The target, a NIPSNAP domain-containing protein from Candidatus Bathyarchaeota, had this sequence: MIYLVIIEKLTPQGRKDFKKVLEWQKRFDEWLMSHGATWKSVRHFVAEVGEPAYETWLEYPNYTAIDEDEERSKKFAQDPEFLELISPMGEWFQRVNSRIVKEI

The starting binder was this antibody Fv: VH: QVQLQQSGPELVKPGVSVKISCKASGYTLTKYFMYWVKQRPGQGLEWIGWIFPKNGYTKYNEKFKGKATLTADTSSSTASMQLSSLTSEDSAVYFCARFLFIGMDYWGQGTSVTVSS VL: DIVLTQSPASLAVSLGQRATISCRASESVLFLFYYALNWYQQKPGQPPKLLIYRKDNLESGIPARFSGSGSRTDFTLTINPVEADDVATYYCQQSDFGWVTFGSGTKLEIK

Predicted structure:
Amino acid sequence: MIYLVIIEKLTPQGRKDFKKVLEWQKRFDEWLMSHGATWKSVRHFVAEVGEPAYETWLEYPNYTAIDEDEERSKKFAQDPEFLELISPMGEWFQRVNSRIVKEI
Amino acid sequence: QVQLQQSGPELVKPGVSVKISCKASGYTLTKYFMYWVKQRPGQGLEWIGWIFPKNGYTKYNEKFKGKATLTADTSSSTASMQLSSLTSEDSAVYFCARFLFIGMDYWGQGTSVTVSS
Amino acid sequence: DIVLTQSPASLAVSLGQRATISCRASESVLFLFYYALNWYQQKPGQPPKLLIYRKDNLESGIPARFSGSGSRTDFTLTINPVEADDVATYYCQQSDFGWVTFGSGTKLEIK
């Protein structure tokens, strides 16, 4: 299995609005699923101990599935419905990093 | 045909404020992000911030928090940036640009702001 | 924040030859499942013009002699062959959505 791991921090506003962030996260995941997302599963984590993080783990069967998501995202990245959906992200999140990892 | 028409040049004294407008035509202002970019003479590009006009969400470069205020008037299809407490460091050309999550595909013509004593 | 370092600051290239412009990010620009690295062309007195988005996708209406490549932190804009109309300053730009930075720019001249 291959995982795309997205690590972010909540901004002060994201921490203040955390209930809204969780509700938004559900809508975001559902929207992508309904628009042909190729991952097998998506999971979100908040760091309980250690470095503060808001992590998203996308499980893919192979690299071809990741490449398909990338290509499909070019169309919806220009979709006004998607742009509105992502509009609060910049207020709530700071990017830390992303990586692709393989299960050994 | 998408166009972003910016307000004209500003020649002002230090300490005042100016408001730069960016009128959108050929597309629906509320459906896309509007970004603002600064360019000092002979210098590179610097991101100021963005607004999503439908809901008023904004994000600012920390450097411009307190300097720039982004607003949008959906009824007039106009995004605006107010620059406050101007100094000579604020003398630049300011651009608005439409953003489609992949890049800034349409840009305004630029508004020159000159701050002189 | 991500810092984008362009090199060289300027270059002179003969007509018909290849120009190569580098952009190095201080950390990975992988956003979701794509590299959020764009290239813009700016001629004097004009606004910037989008050339390349997401590392290597050619914007509509841009000639195929422009191409982008790279991965992780190291990215390249290639112009081959260089034409007289290509005299401009070129900027890389990362789009983390919550933060946008531009490279310092590379001025291309014809020698």
């Amino acid at each position: 299995m291959i995982y795309l791991v997205i690590i972010e921090k909540l901004t002060p506003q994201g921490r203040k609005d955390f209930k809204k962030v969780l509700e938004w996260q559900k809508r975001f995941d559902e929207w992508l699923m309904s628009h042909g997302a190729t991952w097998k599963s998506v999971r979100h984590f908040v760091a309980e101990v250690g470095e503060p993080a808001y992590e998203t783990w996308l499980e893919y069967p192979n690299y071809t599935a990741i490449d398909e998501d990338e290509e499909r995202s070019k169309k919806f990245a220009q979709d006004p419905e998607f742009l509105e959906l992502i509009s609060p992200m910049g207020e709530w999140f700071q990017r830390v990093n992303s990586r692709i990892v393989k299960e050994i | 045909q998408v166009q972003l028409q910016q307000s004209g040049p500003e020649l002002v004294k230090p300490g005042v404020s100016v408001k730069i407008s960016c009128k959108a035509s050929g597309y629906t202002l509320t459906k896309y992000f509007m970004y603002w970019v600064k360019q000092r003479p002979g210098q590179g590009l610097e991101w100021i911030g963005w607004i999503f006009p439908k809901n008023g969400y904004t994000k600012y470069n920390e450097k411009f928090k307190g300097k720039a205020t982004l607003t949008a008037d959906t009824s007039s299809s106009t995004a605006s940036m107010q620059l406050s407490s101007l100094t000579s460091e604020d003398s630049a050309v300011y651009f608005c640009a439409r953003f489609l999550f992949i890049g800034m595909d349409y840009w305004g013509q630029g508004t020159s702001v000159t701050v002189s004593s | 924040d991500i810092v984008l370092t362009q090199s060289p600051a300027s270059l002179a290239v003969s007509l018909g030859q290849r120009a190569t412009i580098s952009c190095r990010a201080s950390e990975s620009v992988l956003f979701l499942f794509y590299y959020a690295l764009n290239w813009y062309q700016q001629k004097p007195g004009q606004p910037p013009k989008l050339l390349i988005y997401r590392k290597d996708n050619l914007e509509s209406g841009i000639p195929a002699r422009f191409s982008g490549s790279g991965s992780r932190t190291d990215f390249t804009l290639t112009i081959n062959p260089v034409e007289a109309d290509d005299v401009a300053t070129y900027y890389c730009q990362q789009s983390d959505f919550g933060w946008v930075t531009f490279g310092s720019g590379t001025k291309l001249e014809i020698k």

The site combined helices and strands. The heavy chain covered the target's helical stretch from A77 to E91, while the light chain reached strand residues L4, I6, R95 and S98 and the helix from D69 to K74. Binder residues are marked heavy or light, unmarked residues are the target's, and numbering is sequential along each chain. All structures and binding effects described here were predicted by computation, not measured.

The first mutant changed heavy K to S at position 54, heavy K to R at 59 and light S to D at 28. The original residues formed, respectively, a salt bridge with E84 and hydrogen bonds with G90 and R95. The combination was computed to be strongly unfavorable. No reliable complex emerged, leaving the cause unresolved.

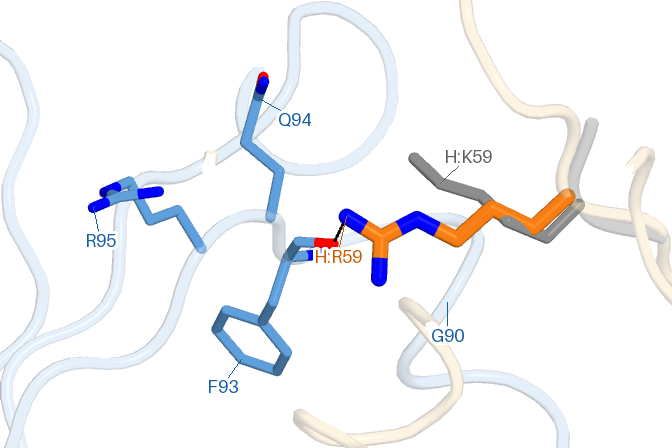
Heavy K to R at 59 is shown near G90 and R95, with the old side chain gray, the new orange and target residues blue. Only one of the repeated predictions is pictured each time, with dashes for its possible hydrogen bonds; the discussion ignores those that don't recur across predictions.

The second mutant changed heavy W to M at 50, heavy Y to R at 57 and heavy L to V at 100. The tryptophan had touched G90, the tyrosine S87, P88 and E91, and the leucine Q78. The computed effect was neutral, so the start remained the current lead. Heavy R57 gained a salt bridge with E91, perhaps offset by looser packing at G90 and elsewhere.

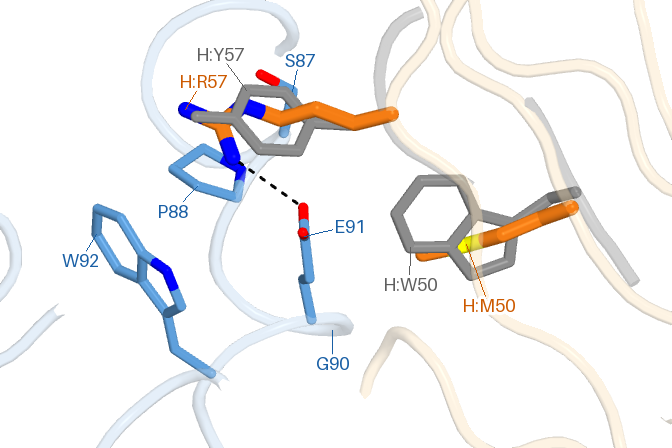
Heavy Y to R at 57 and W to M at 50 appear near P88, G90 and E91.

Next came heavy K to M at 31, beside P80; heavy L to N at 100, beside Q78; and light L to K at 30, against L4, S98 and R99. This was computed to be strongly unfavorable. Heavy M31 still met P80, but both polar replacements lost the leucines' packing, suggesting that these surfaces preferred hydrophobic partners.

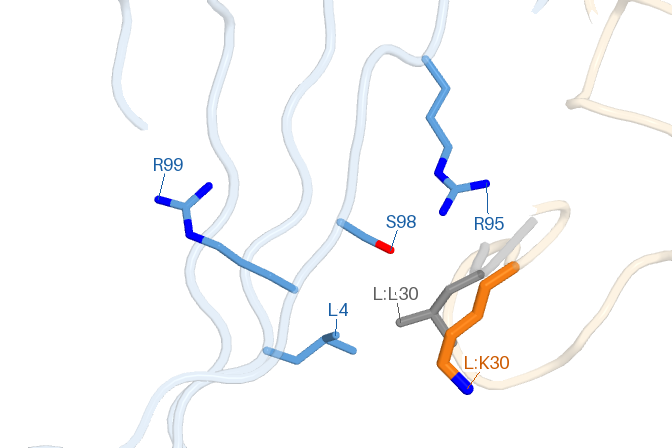
Light L to K at 30 is shown with L4, R95 and S98.

The fourth mutant combined heavy K to N at 31, beside P80; light L to F at 32, on I6; and light F to Y at 97, against I86, M89 and G90. Computed to be favorable, it became the current lead. The P80 and I6 contacts persisted, and light F32 added a backbone hydrogen bond to S98. Light Y97 lay against M89 and R95 and hydrogen-bonded to E8, plausibly helping by giving that carboxylate a hydroxyl partner.

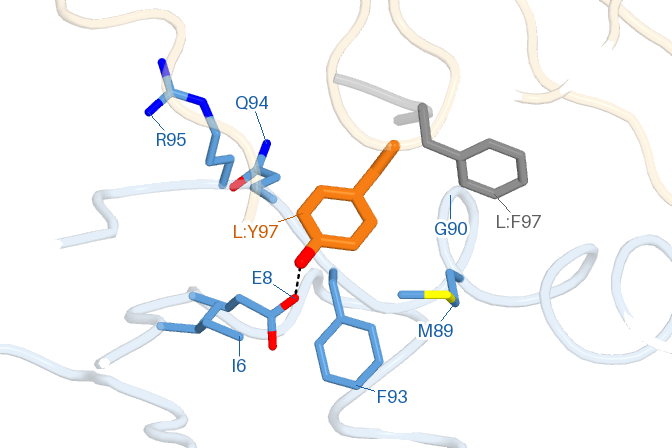
Light F to Y at 97 is shown with E8, M89 and R95.

On that background came heavy F to L at 101, against A77 and I86; light F to D at 31, grazing R95 and S98; and light F to Y at 33, among L4, I66, D69, E70 and S73. The set was computed to be unfavorable. Heavy L101 stayed packed and light Y33 hydrogen-bonded to D69, but light D31 approached the like-charged E8 and light F32 left I6 and S98. Uncompensated repulsion may have contributed.

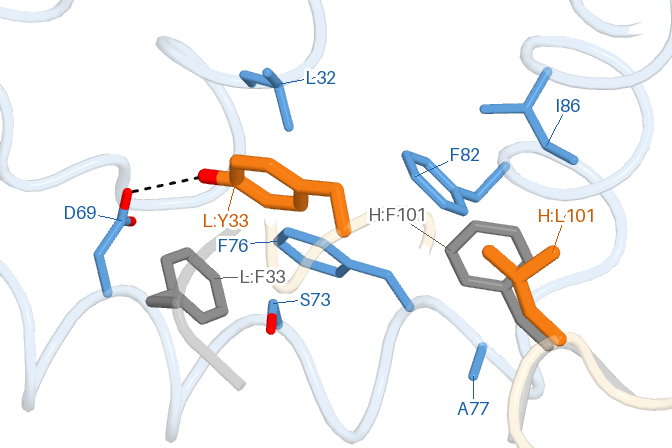
Light F to Y at 33 and heavy F to L at 101 appear near D69 and I86, with the old binder superimposed on the new pose.

The sixth mutant changed heavy I to F at 102, grazing A77; light D to T at 96, salt-bridged to R95; and light Y to S at 97, the partner of E8. It was computed to be unfavorable. Heavy F102 settled against A77, and both light replacements touched R95, but losing the salt bridge and the E8 bond together probably cost more.

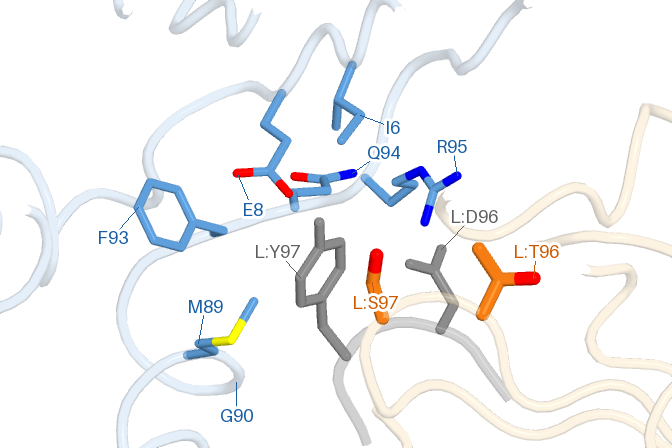
Light Y to S at 97 and D to T at 96 appear with E8 and R95.

The seventh changed heavy Y to R at 57, on P88; heavy F to L at 101, on A77 and I86; and heavy I to A at 102, near A77. The computed result was unfavorable. Although heavy R57 paired with E91, heavy A102 made no lasting contact, and the light chain lost interactions at S98 and I66. The smaller side chains may have supported neighboring loops less well.

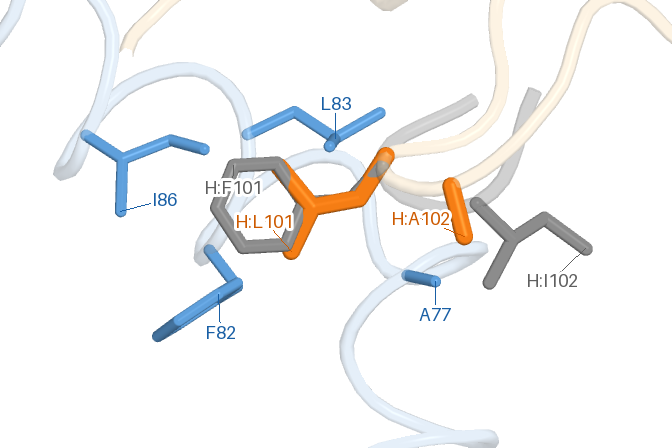
Heavy F to L at 101 and I to A at 102 appear with A77, F82 and I86.

Another mutant joined heavy Y to A at 57, on P88, with light S to D at 28 and light D to R at 96, both partners of R95. It was computed to be strongly unfavorable and could not be placed reliably. Repulsion between light R96 and R95 was one possible cause.

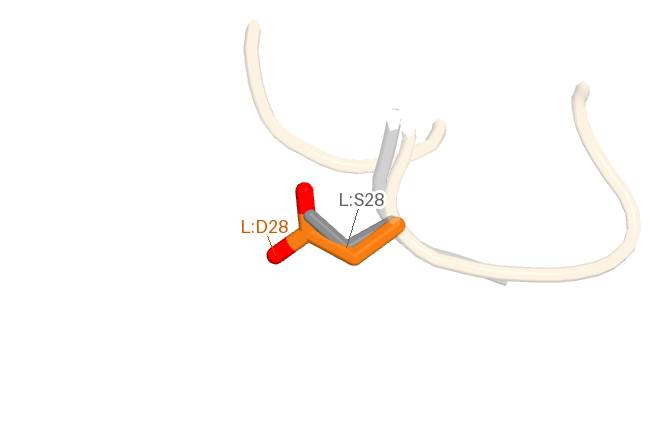
Light S to D at 28 is overlaid on the earlier pose, with no target residue close enough to draw.

The ninth mutant carried heavy F to L at 101, on A77 and I86; light L to Y at 30, backbone-bonded to S98; and light Y to P at 97, against E8, M89 and R95. It was computed to be neutral and was not retained. Light P97 disengaged, while light Y30 lay along S98, R99 and I100 with a backbone-to-backbone hydrogen bond. That strand contact may have balanced the loss.

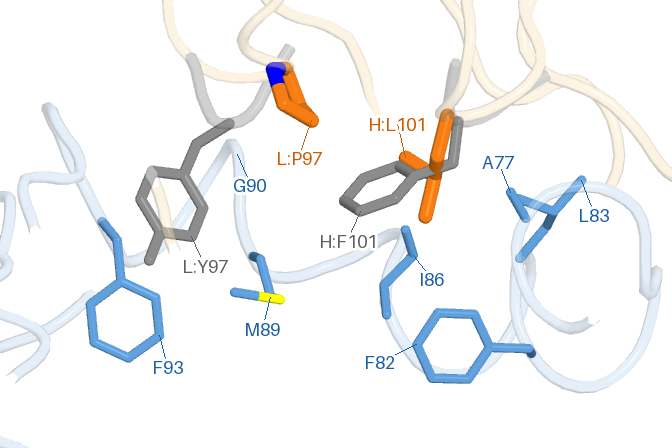
Heavy F to L at 101 and light Y to P at 97 appear with I86 and M89.

Then came heavy Y to W at 32, on L83; light R to H at 54, which engaged E70, S73 and K74; and light D to E at 96, paired with R95. The computed effect was strongly unfavorable, with no dependable binding geometry. Added bulk or histidine's shorter reach might have mattered, but no contacts could show it.

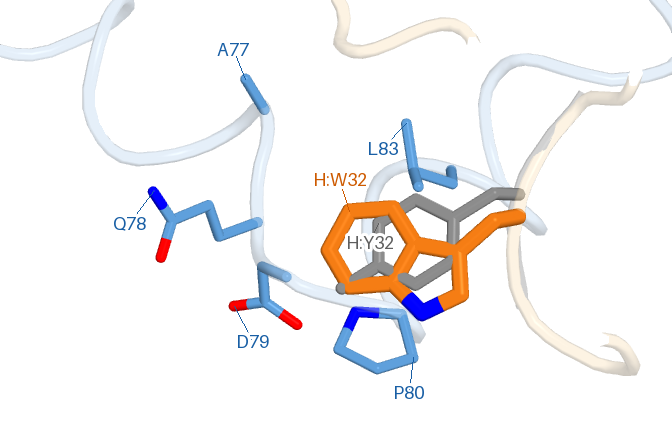
Heavy Y to W at 32 is shown with P80 and L83.

The eleventh mutant changed heavy Y to N at 57, on P88; heavy K to R at 59, bonded to the G90 backbone; and light Y to D at 34, grazing E70. It was computed to be strongly unfavorable and gave no trustworthy complex. Heavy R59, shared with the first mutant, was a suspect, as was an acid near E70.

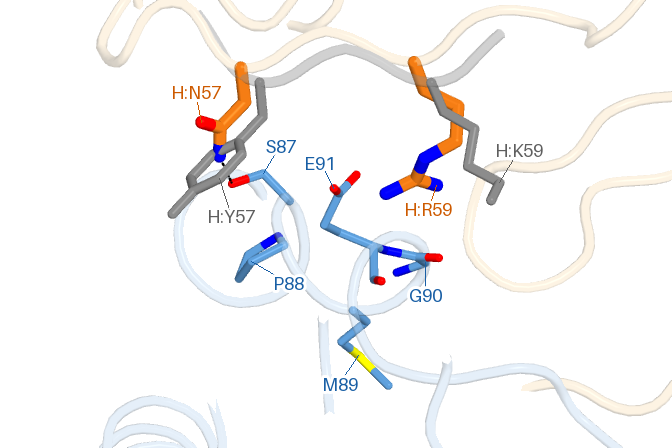
Heavy K to R at 59 and Y to N at 57 appear with P88 and G90.

The twelfth combined heavy Y to V at 57, on P88; light L to W at 30, bonded to S98; and light F to T at 33, between L4 and the D69 helix. This was computed to be unfavorable. Light W30 held S98, but heavy V57 left P88 and light T33 retained only L4 and I66. The short, branched side chains apparently covered less surface than the rings.

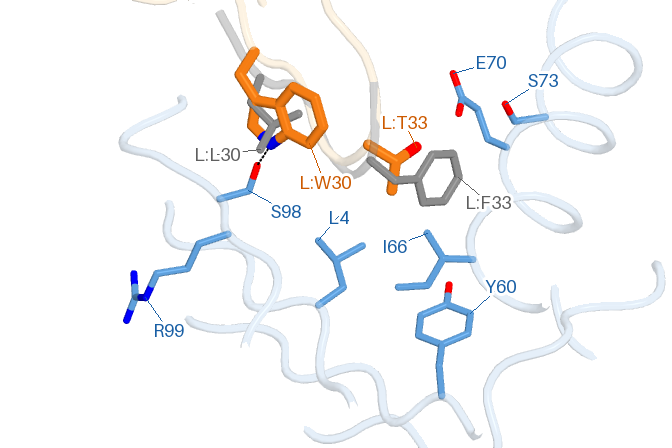
Light F to T at 33 and L to W at 30 appear with L4, I66 and S98.

The next mutant changed light F to Y at 33, between L4 and the D69 helix; light Y to V at 34, grazing E70; and light G to S at 98, which lacked a stable contact. It was computed to be favorable and became the current lead. Light Y33 nestled against target L32 and F76, hydrogen-bonding to W39 and D69, while light V34 reached I86 and light S98 brushed F93. Because light Y33 had also appeared in the unfavorable fifth mutant, any benefit probably depended on the accompanying substitutions.

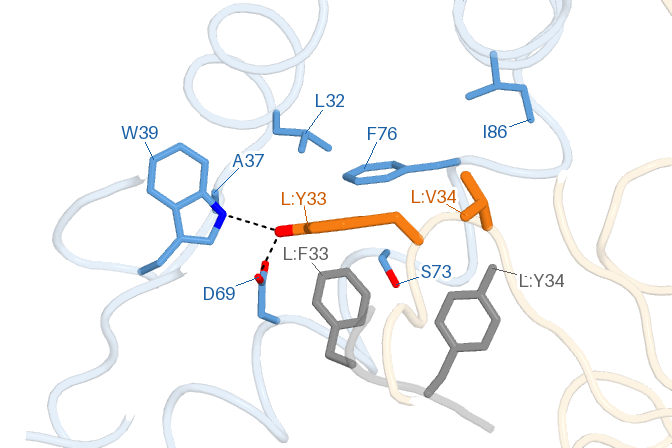
Light F to Y at 33 and Y to V at 34 appear with W39, D69 and I86, with the old binder superimposed on the new pose.

To this were added heavy N to S at 55, bonded to S87; light F to R at 32, now against D69, E70 and S73; and light R to Y at 54, on S73 and K74. Together they were computed to be strongly unfavorable. Light R32 found no steady partner despite the nearby acids, and the hydrogen bonds to S87 and S73 disappeared. These losses likely outweighed a new salt bridge between light K55 and E70.

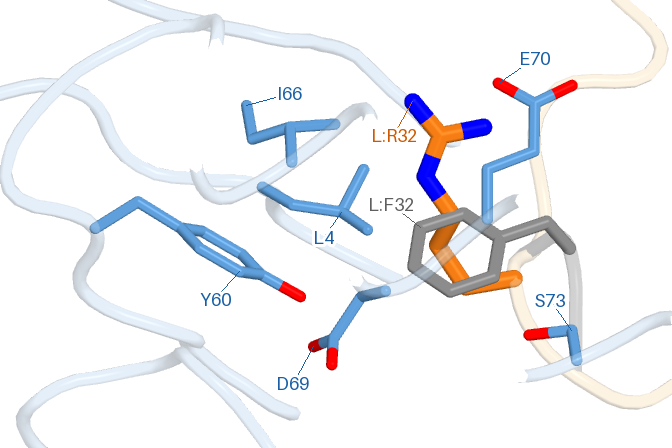
Light F to R at 32 is shown with D69, E70 and S73.

The fifteenth mutant changed heavy K to T at 59, grazing G90; heavy L to F at 100, loosely near Q78; and light D to N at 96, paired with R95. Computed to be neutral, it left the current lead in place. Closer packing on G90 and Q78 may have compensated for the lost salt bridge.

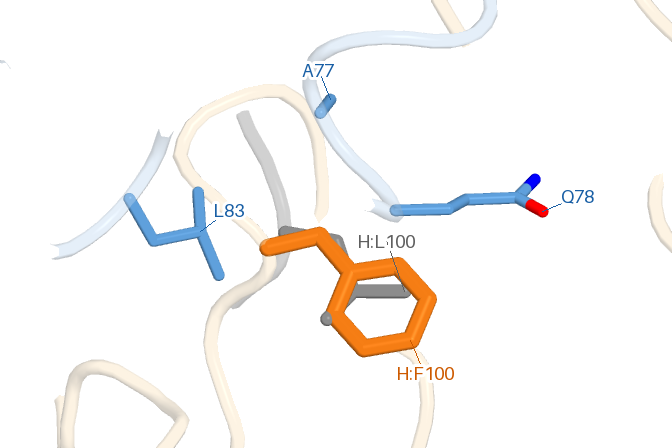
Heavy L to F at 100 is shown with A77, Q78 and L83.

The sixteenth carried heavy Y to N at 32, on L83; heavy Y to E at 57, across S87, P88 and E91; and light V to P at 29, on R95. It was computed to be strongly unfavorable. Packing faded at each position, and heavy E57 faced E91, probably adding repulsion.

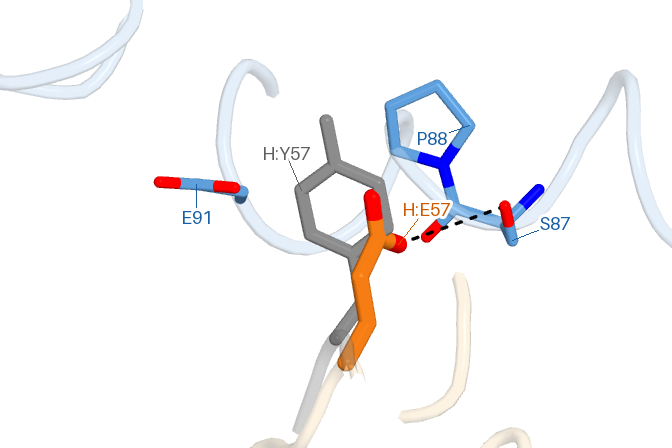
Heavy Y to E at 57 is shown with S87, P88 and E91.

The seventeenth changed light F to D at 31, on I6 and F28; light L to F at 37, without stable target contact; and light N to S at 57, bonded to K74. It was computed to be favorable and became the current lead. Light F37 stayed unengaged and light S57 only brushed K74. Light D31 again sat near E8, but unlike in the fifth mutant it formed a salt bridge with R95, which plausibly offset the repulsion.

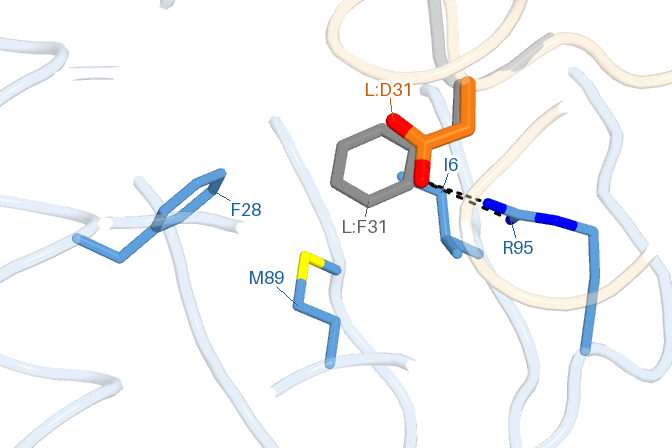
Light F to D at 31 is shown with I6, F28 and R95.

That mutant was the best overall, computed to be far more favorable than the start. It carried heavy N31 and light D31, F32, Y33, V34, F37, S57, Y97 and S98, giving this sequence: VH: QVQLQQSGPELVKPGVSVKISCKASGYTLTNYFMYWVKQRPGQGLEWIGWIFPKNGYTKYNEKFKGKATLTADTSSSTASMQLSSLTSEDSAVYFCARFLFIGMDYWGQGTSVTVSS VL: DIVLTQSPASLAVSLGQRATISCRASESVLDFYVYAFNWYQQKPGQPPKLLIYRKDSLESGIPARFSGSGSRTDFTLTINPVEADDVATYYCQQSDYSWVTFGSGTKLEIK

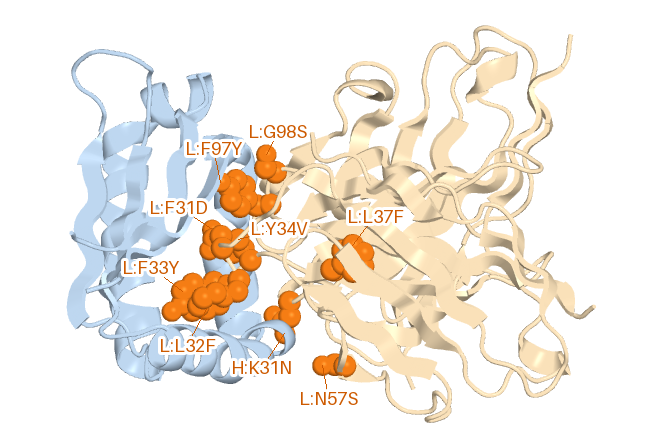
The final complex is shown with the target pale blue, the binder pale orange and the substituted side chains as orange spheres.

The predictions favored hydrophobic packing edged with well-placed polar groups, although no substitution was tested alone. In the light chain, that meant a large hydrophobic residue at 30 along the S98 strand, phenylalanine at 32 against the D69 helix, and tyrosines at 33 and 97, bonding to W39 and D69 and to E8, respectively. Aspartates at light 31 and 96 suited R95, and light R54 lay against K74. In the heavy chain, aromatics at 32, 33, 52 and 57 covered the surface from L83 to E91, flanked by heavy K54 at E84 and heavy N55 at S87. The predictions disfavored combinations that put positive charge at light 30, 32 or 96, aspartate at light 28, arginine at heavy 59 or an acid at heavy 57, or that replaced the rings at heavy 32 and light 33 with small polar side chains.